Target: Hemoglobin-2, from Tenthredinoidea (possibly one domain of it), with the sequence MGGLLSSYWGYSGDDELDPASGLTGKQKRLVTETWGIMRQDPMKLGIAVMMRLFTKHPEYRSQFHAFKDTPHEDLPKNKRFQAHASAIANALSTIIDSLKDPGLLEAILISLGEKHHKRGQTVEQFNNLKLVLLVVFKEFLGSRWTPEVNNAWSKALDFVYSIIFKVYA
Starting binder, a 74-residue minibinder: NENLKRVEFIITLAKLIKEDLEEIASRLETIKKESGDKEIVKKQIKEIIGALWNIEENAELILSLLQQIKESLQ

Folding the sequences together gives this model.
Amino acid sequence: MGGLLSSYWGYSGDDELDPASGLTGKQKRLVTETWGIMRQDPMKLGIAVMMRLFTKHPEYRSQFHAFKDTPHEDLPKNKRFQAHASAIANALSTIIDSLKDPGLLEAILISLGEKHHKRGQTVEQFNNLKLVLLVVFKEFLGSRWTPEVNNAWSKALDFVYSIIFKVYA
Amino acid sequence: NENLKRVEFIITLAKLIKEDLEEIASRLETIKKESGDKEIVKKQIKEIIGALWNIEENAELILSLLQQIKESLQ
């Protein structure tokens, strides 16, 4: 009985705001449903994210010594690039799968933030990644990418980032 | 068939970790040989740290893939 309450969000909760995350029940459903579509090919998704990131921010490539000398058009075939792209998609899946468990989510996000902060990644780089993610998600979802889906993902990423950025405080 | 793809990818990741360990050993030998040149040592340490971060990331991905295989067998 009590274990089903977390999945009971569509009955009266579509417009109810969760103050912890800033998302309504409808927004949570939009994120999980559209992620279900995009996660079916996680390497393709991760490659698209990294390729767009390097197009928009070529200077970020210097942080990846394993493929810094690989021509941009050859990156999708590079095994080290594929491994990192897959790691990004896996991290996103873990984050989205943990949204229903706030304690687990916070532990995951603090650990992720600590690793990136230690490596010198900045708040600005995270914010630039958010913009890249939204563009890539729009490309993957096509007509399924509505203004409501965009707003839901933007709020979800802001919530995730609010936890990660605790490490930067 | 999904588990076979996961195993094949894990094998690839393990081989990449092996390459990174070999790179670390080689760069440490360079540090031993060039220990009087601070700029060479700094460069080698930077590359070693990068290789260690690659190892960490790929090991975590292997663990996640193994957990997925384990869950699919239950």
């Amino acid at each position: 009985m009590g274990g089903l309450l977390s999945s009971y969000w569509g009955y009266s909760g579509d417009d109810e705001l969760d103050p912890a995350s800033g998302l309504t029940g409808k927004q949570k459903r939009l994120v999980t449903e559209t992620w279900g579509i995009m996660r079916q090919d996680p390497m393709k998704l991760g490659i698209a994210v990294m390729m767009r990131l390097f197009t928009k921010h070529p200077e970020y490539r210097s942080q990846f010594h394993a493929f810094k000398d690989t021509p941009h058009e050859d990156l999708p075939k590079n095994k080290r690039f594929q491994a990192h792209a897959s790691a990004i998609a896996n991290a996103l899946s873990t984050i989205i799968d943990s949204l229903k468990d706030p304690g687990l989510l916070e532990a995951i996000l603090i650990s992720l933030g600590e690793k990136h902060h230690k490596r010198g990644q900045t708040v600005e780089q995270f914010n630039n990644l958010k913009l890249v993610l939204l563009v890539v998600f729009k490309e993957f979802l096509g007509s399924r990418w509505t203004p409501e889906v965009n707003n839901a993902w933007s709020k979800a990423l802001d919530f995730v980032y609010s936890i990660i950025f605790k490490v930067y405080a | 068939n999904e588990n076979l793809k996961r195993v094949e990818f894990i094998i690839t990741l393990a081989k990449l970790i092996k390459e990174d360990l070999e790179e670390i050993a080689s760069r440490l030998e360079t540090i031993k040989k060039e220990s009087g040149d601070k700029e060479i040592v700094k460069k080698q340490i930077k590359e070693i740290i990068g290789a260690l971060w690659n190892i960490e990331e790929n090991a975590e991905l292997i663990l996640s893939l193994l957990q997925q295989i384990k869950e699919s067998l239950q």

Nobody has made or tested any of these binders: the structures are computed, and every effect on binding is a prediction.

## Round 1: W53Y

The first substitution is in helix 2 of the binder, where Trp53 packs against the target's Arg119.

With W53Y, binding improves in the prediction. Tyr53 becomes part of the template.

The new side chain still packs on Arg119. Tyrosine keeps an aromatic ring there but is smaller and more polar than tryptophan, which may suit a neighbor that carries a charge.

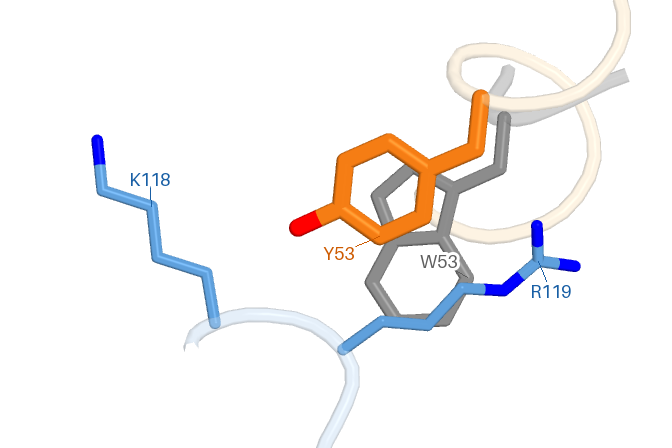
Close-up of W53Y, with the old side chain in gray, the new one in orange, and the target's Lys118 and Arg119 in blue. Each close-up shows one of several predicted models, with close polar atoms joined by dashes; the text counts only contacts that most of the models share.

## Round 2: F9V, E19F and Y53V

Three substitutions arrive together. In helix 1 of the binder, Phe9 packs on the target's Met43 and Ser86, and Glu19 forms a salt bridge with the target's Arg80. In helix 2, Tyr53 packs on Arg119.

The short version for F9V, E19F and Y53V: likely much worse binding. The template stays as it was.

The model gives no reliable placement for this variant, so its new contacts can't be read. One likely factor is charge: phenylalanine at 19 cannot form the salt bridge with Arg80. The three changes can't be separated, though.

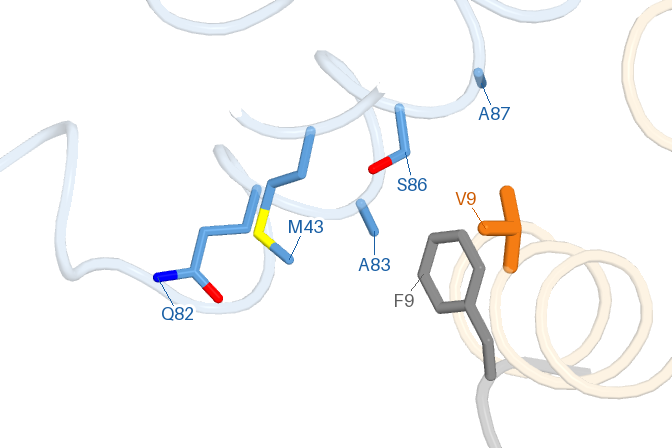
Close-up of F9V, with the target's Met43, Gln82, Ala83, Ser86 and Ala87.

## Round 3: L16E and L61I

Leu16, in helix 1, packs on the target's Arg80 and also makes a hydrogen bond to it through the binder's own backbone. Leu61, in helix 2, packs on the target's Ser86 and Asn90.

Should L16E and L61I be made together, recognition of the target is predicted to deteriorate badly. Neither is carried forward.

Again the model settles on no trustworthy pose. Glutamate's charge could in principle attract Arg80, so opposite charge alone evidently does not rescue this pair. The contacts can't say which substitution does the harm.

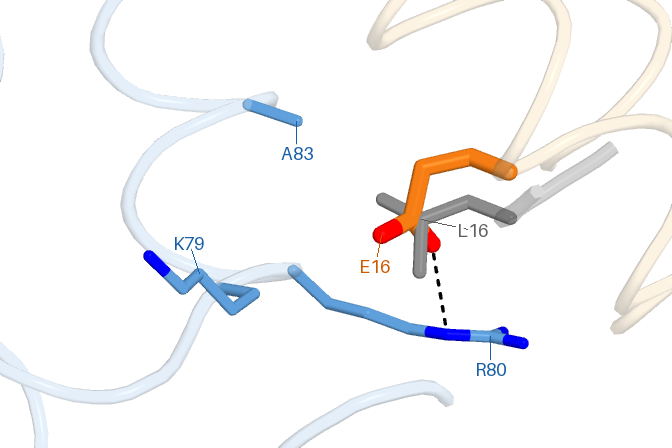
Close-up of L16E, with the target's Lys79, Arg80 and Ala83.

## Round 4: L16F and N54D

Position 16 comes up again, still holding the leucine that lies against Arg80. Its partner this time is Asn54, in helix 2, which makes only slight contact with Arg80.

With the template as the baseline, L16F and N54D together raise predicted affinity for the target. Both join the template.

Phe16 packs on Lys79 as well as Arg80 and keeps the backbone hydrogen bond. Asp54 packs on the target's His65, and its side chain hydrogen-bonds to the backbone of Ala66. Nearby, the binder's Glu47 gains a salt bridge with Lys68 and Glu23 a hydrogen bond to His65, while Glu56 loses its salt bridge with Lys115. Phenylalanine's larger surface probably helps, but the pair shares the credit.

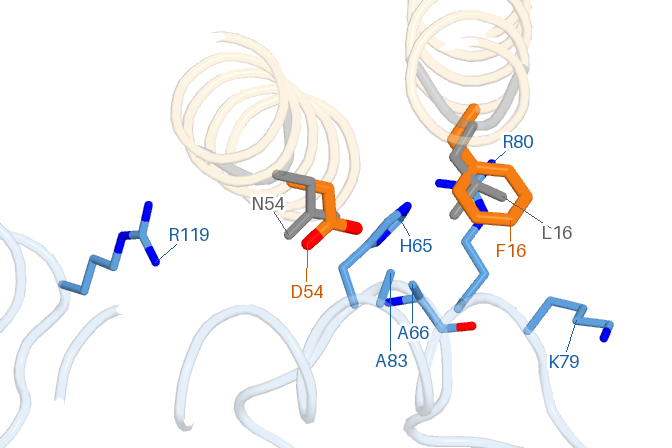
Close-up of L16F and N54D, with the target's His65, Ala66, Lys79, Arg80, Ala83 and Arg119.

## Round 5: L13V, E47P and A51F

Leu13, in helix 1, lies at the edge of contact with the target's Ala83. In helix 2, Glu47 hydrogen-bonds to and packs on His65 and forms a salt bridge with Lys68, while Ala51 just reaches His65.

Here is the call for L13V, E47P and A51F: predicted binding is down. The template is unchanged.

Val13 touches Ala83 as lightly as leucine did, and Phe51 now packs on His65. Pro47, however, has no lasting contact with the target, and the hydrogen bonds from Glu23 to His65 and from Asp54 to Ala66 disappear too. Proline has no charge to offer Lys68, which is a likely part of the loss.

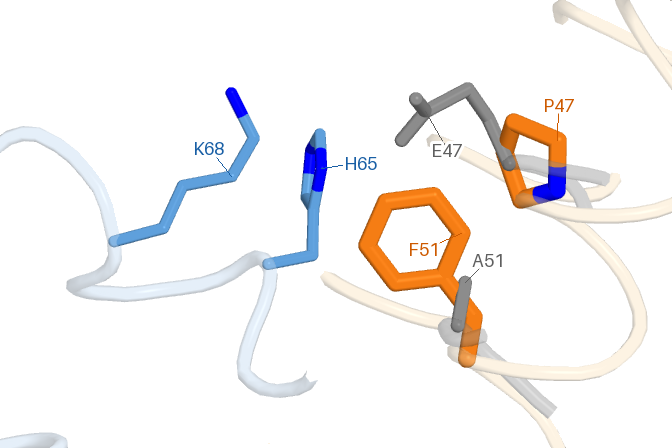
Close-up of E47P and A51F, with the target's His65 and Lys68.

## Round 6: F16Q, E19Y and Y53D

This set revisits three positions. Phe16 packs on Lys79 and Arg80 and holds its backbone hydrogen bond to Arg80; Glu19 has its salt bridge with Arg80; Tyr53 packs on Arg119.

My guess is that F16Q, E19Y and Y53D together weaken binding severely, as the model has it. None is kept.

No dependable pose emerges, so there are no new contacts to interpret. The set removes two aromatic rings and one negative charge from a stretch facing positively charged residues. Any of these losses could matter, and the round can't rank them.

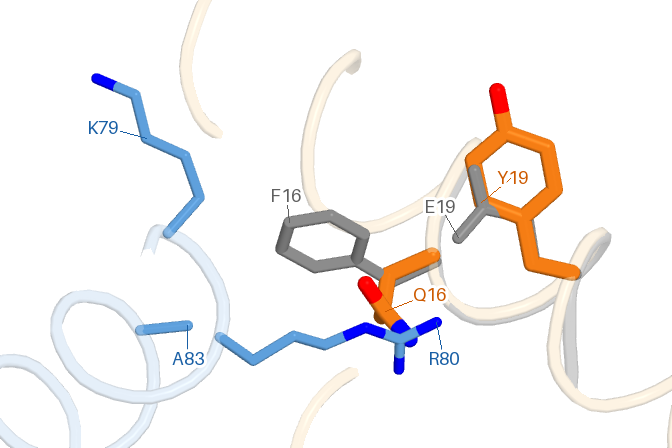
Close-up of F16Q and E19Y, laid onto the earlier design's pose, with the target's Lys79, Arg80 and Ala83.

## Round 7: F9M

Now a single substitution. Phe9, in helix 1, currently packs on the target's Ala83 and Ser86.

With F9M, binding holds steady in the prediction. Phe9 stays in the template.

Met9 touches Met43 and Ser86 only lightly, while Gln68, at the far end of helix 2, gains a hydrogen bond to the target's Asn90. Both side chains are hydrophobic, which may be why the exchange costs so little here.

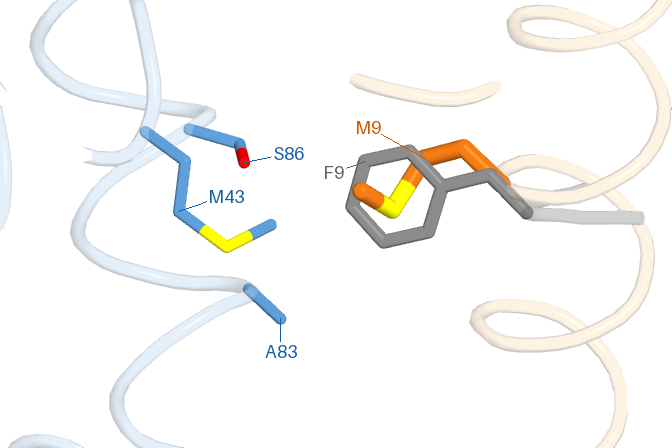
Close-up of F9M, with the target's Met43, Ala83 and Ser86.

## Round 8: E57A and L61D

Both residues are in helix 2. Glu57 hydrogen-bonds to the target's His84 and packs on His84 and Ala87. Leu61 packs on Ala87 and Asn90.

The short version for E57A and L61D: likely much worse binding. The template stands.

Ala57 has only slight contact with Arg119, and Asp61 only slight contact with Ala87. Ser64 also loses its hydrogen bond to Asn90. A likely reason is that a small alanine and a charged aspartate can't replace the packing that was there, though the pair can't be split.

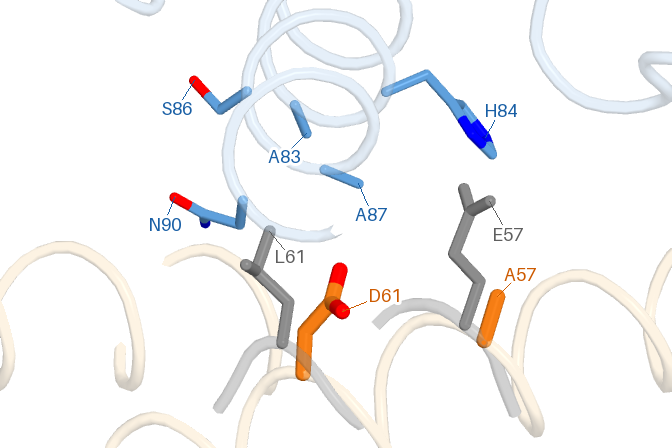
Close-up of L61D and E57A, with the target's Ala83, His84, Ser86, Ala87 and Asn90.

## Round 9: G50L and A51T

Gly50 and Ala51 sit side by side in helix 2, each just within reach of the target's His65.

Should G50L and A51T be made, recognition of the target is predicted to deteriorate. Both are dropped.

Thr51 does gain a hydrogen bond to His65 and packs on it, and Leu50 brushes Ser62, Gln63 and His65. But Glu47 loses its packing on His65 and its salt bridge with Lys68, and Asp54 no longer packs on His65. The added bulk may be disturbing these neighbors, so a new hydrogen bond need not mean a net gain.

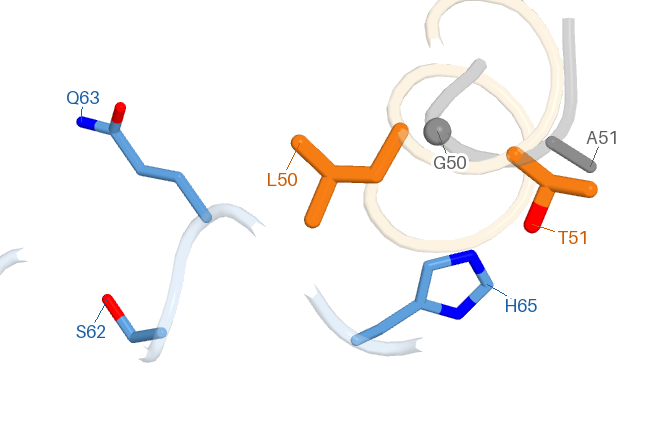
Close-up of G50L and A51T, with the target's Ser62, Gln63 and His65.

## Round 10: E8K, E60D and L61Y

Glu8, in helix 1, has no lasting contact with the target. In helix 2, Glu60 forms a salt bridge with the target's Lys115, and Leu61 packs on Ala87 and Asn90.

With the template as the baseline, E8K, E60D and L61Y together raise predicted affinity for the target. All three are carried forward.

Lys8 still makes no lasting contact, and Asp60 keeps the salt bridge with Lys115. Tyr61 changes most: it packs on Ser86, Ala87 and Asn90 and hydrogen-bonds to both the side chain and the backbone of Ser86. Tyrosine can pack and hydrogen-bond at once, which leucine can't, so it is a plausible contributor. This round alone does not prove it.

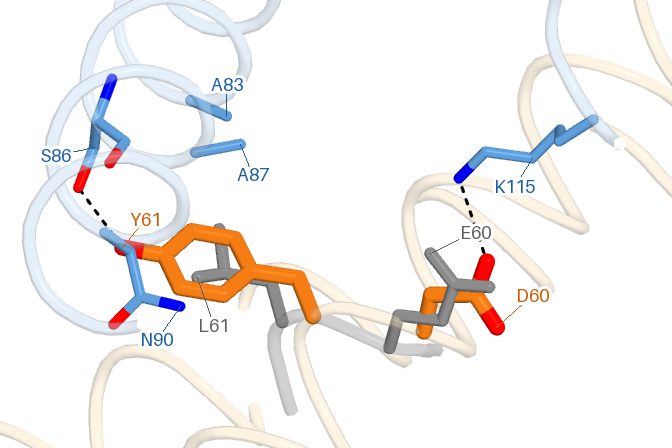
Close-up of L61Y and E60D, with the target's Ala83, Ser86, Ala87, Asn90 and Lys115.

## Round 11: E57W

In the current template, Glu57 forms salt bridges with the target's Lys115 and Arg119.

Here is the call for E57W: predicted binding is down. Glu57 remains.

Trp57 turns to other partners, hydrogen-bonding to His84 and packing on His84 and Ala87. Tryptophan carries no negative charge, so both salt bridges go, and the new packing apparently does not make up for them.

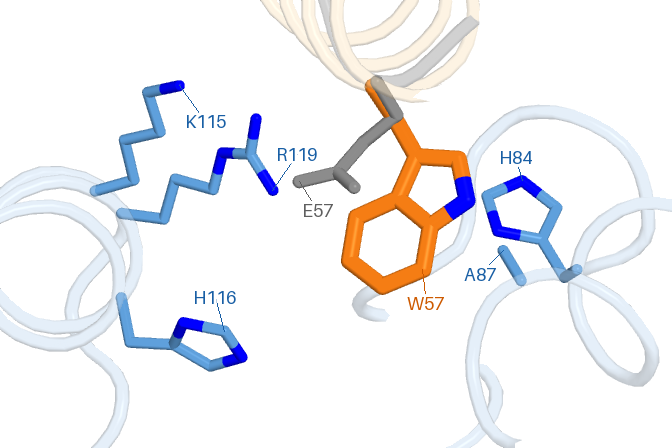
Close-up of E57W, with the target's His84, Ala87, Lys115, His116 and Arg119.

## Round 12: L21F

Leu21 is in helix 1 and has no lasting contact with the target.

My guess is that L21F leaves binding unchanged, going by the model. Leu21 stays.

Phe21 makes no lasting contact either. One hydrophobic residue replaces another away from the interface, which fits a flat result.

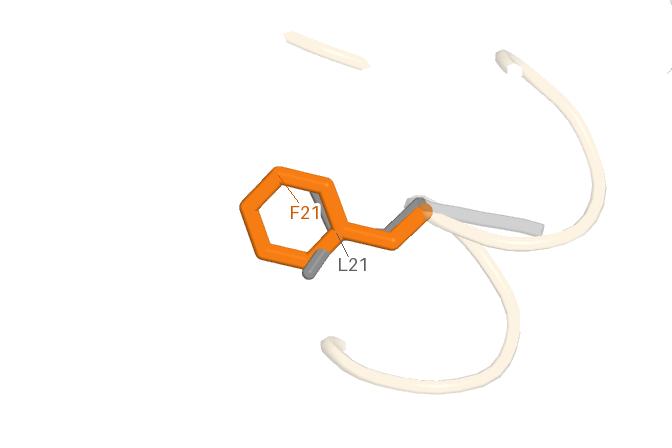
Close-up of L21F, with no target residue near enough to be drawn.

## Round 13: E47P, Y53T and Q68M

All three positions are in helix 2. Glu47 hydrogen-bonds to and packs on His65 and forms a salt bridge with Lys68. Tyr53 packs on Arg119, and Gln68 hydrogen-bonds to Asn90.

With E47P, Y53T and Q68M, binding weakens greatly in the prediction. The template is kept.

Pro47 has only slight contact with His65, and Met68 only slight contact with Asn90. Thr53 still packs on Arg119. Elsewhere, Glu56 loses a salt bridge with Lys118. Lost charge pairing and hydrogen bonding probably contribute, in shares that remain unknown.

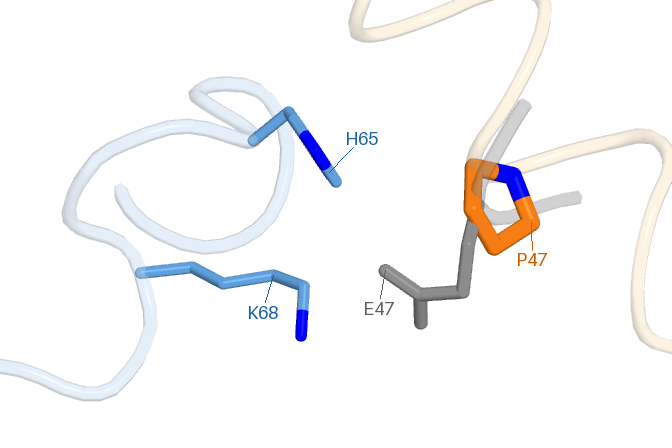
Close-up of E47P, with the target's His65 and Lys68.

## Round 14: F9M

The substitution from round 7 returns, on a template that now also has Lys8, Asp60 and Tyr61. Phe9 again packs on Ala83 and Ser86.

The short version for F9M: likely better binding. Met9 enters the template.

Met9 lies only lightly against Met43, Ala83 and Ser86, while Glu57 adds packing on Lys115. These contacts do not clearly explain the gain. What the two rounds do show is that the predicted value of a substitution can depend on the residues already around it.

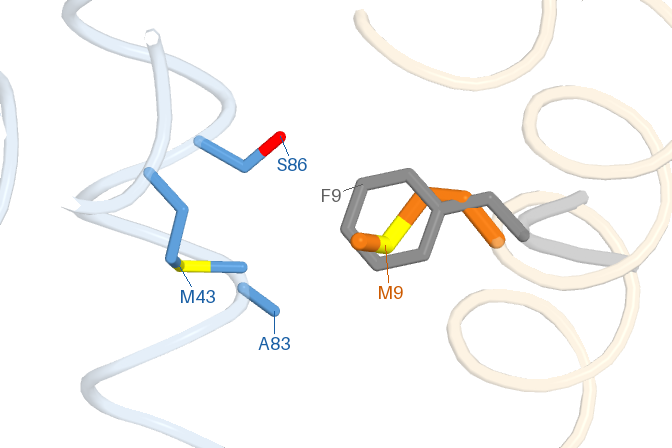
Close-up of F9M, with the target's Met43, Ala83 and Ser86.

## Round 15: I40L, Y53W and Y61L

Ile40, in helix 2, has no lasting contact with the target. Tyr53 packs on Arg119. Tyr61 packs on Ser86, Ala87 and Asn90, with its hydrogen bonds to Ser86.

Should I40L, Y53W and Y61L be made, recognition of the target is predicted to deteriorate. The template keeps its own residues.

Leu40 stays out of contact, and Trp53 still packs on Arg119. Leu61 keeps the packing but loses the hydrogen bonds, as expected of a side chain with no polar group. Glu57 also swings to His84 and Ala87, giving up its salt bridge with Lys115. Three changes at once leave the blame open.

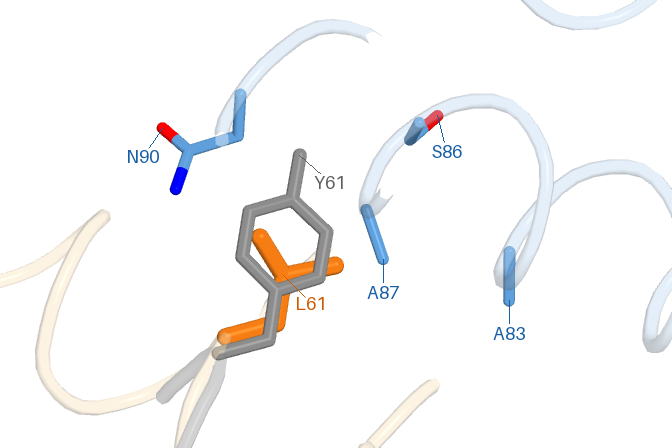
Close-up of Y61L, with the target's Ala83, Ser86, Ala87 and Asn90.

## Round 16: Y61L

Here one member of the previous set is tried alone, with Tyr61 making the same contacts as before.

With the template as the baseline, Y61L lowers predicted affinity for the target. Tyr61 stays.

Leu61 packs on Ala87 and Asn90 but loses both the packing on Ser86 and the hydrogen bonds to it. Glu57 again shifts to His84 and gives up its salt bridge with Lys115. Losing the polar hydroxyl of tyrosine is the likely start of the trouble, and this time no other substitution clouds the reading.

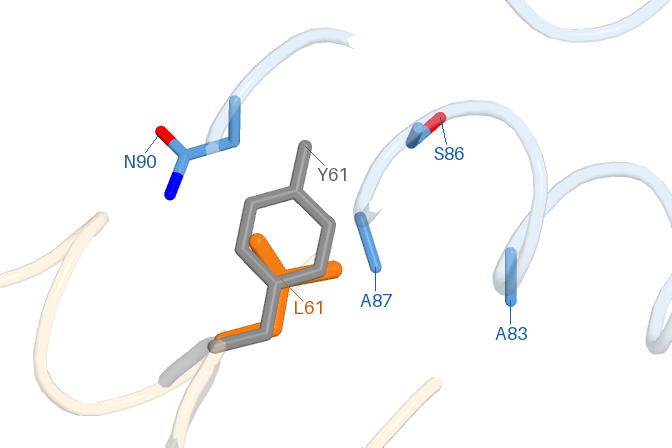
Close-up of Y61L, with the target's Ala83, Ser86, Ala87 and Asn90.

## The best design

The best design is the template from round 14, with E8K, F9M, L16F, W53Y, N54D, E60D and L61Y. Its predicted binding is far better than that of the starting binder.

Final binder: NENLKRVKMIITLAKFIKEDLEEIASRLETIKKESGDKEIVKKQIKEIIGALYDIEENADYILSLLQQIKESLQ

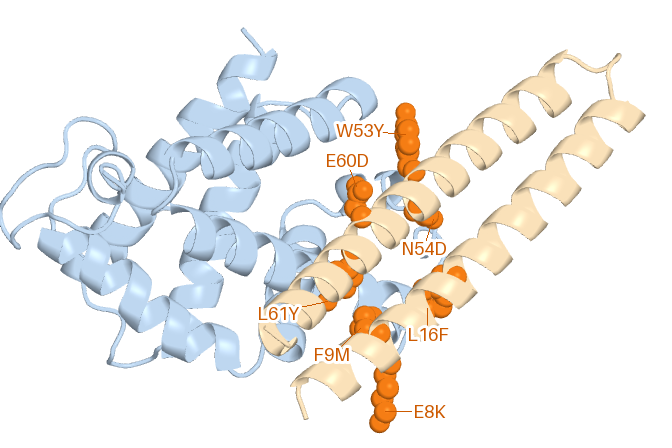
The whole final complex, with the target in pale blue, the binder in pale orange, and the side chains that differ from the start as orange spheres.

## What this target wants from a binder

This face of the target is rich in positive charge, and the predictions favor acidic side chains opposite it. Glu19 and Asp20 pair with Arg80, Glu47 with Lys68, Glu56 with Lys118 and Arg119, Glu57 with Lys115 and Arg119, and Asp60 with Lys115. The clearest single test is at 57, where tryptophan lowers predicted binding. Proline at 47 and aromatics at 19 appear only in losing sets, so avoiding them is sensible but not proven.

Position 61 favors tyrosine, which both packs and hydrogen-bonds beside Ser86; going back to leucine alone costs predicted binding. Position 53 favors tyrosine over tryptophan, at least in the starting design. Position 16 seems to want a large hydrophobic residue: phenylalanine came in with a winning pair, while glutamate and glutamine appeared only in sets that failed badly. Asp54 is favored near His65 and Ala66, with its credit shared with Phe16.

Position 9 accepts phenylalanine or methionine, and methionine is preferred once the later changes are in place. At 50 and 51, added bulk came only with losses, so small residues are the safer choice. Above all, the predictions advise checking what a new contact displaces before counting it as a gain.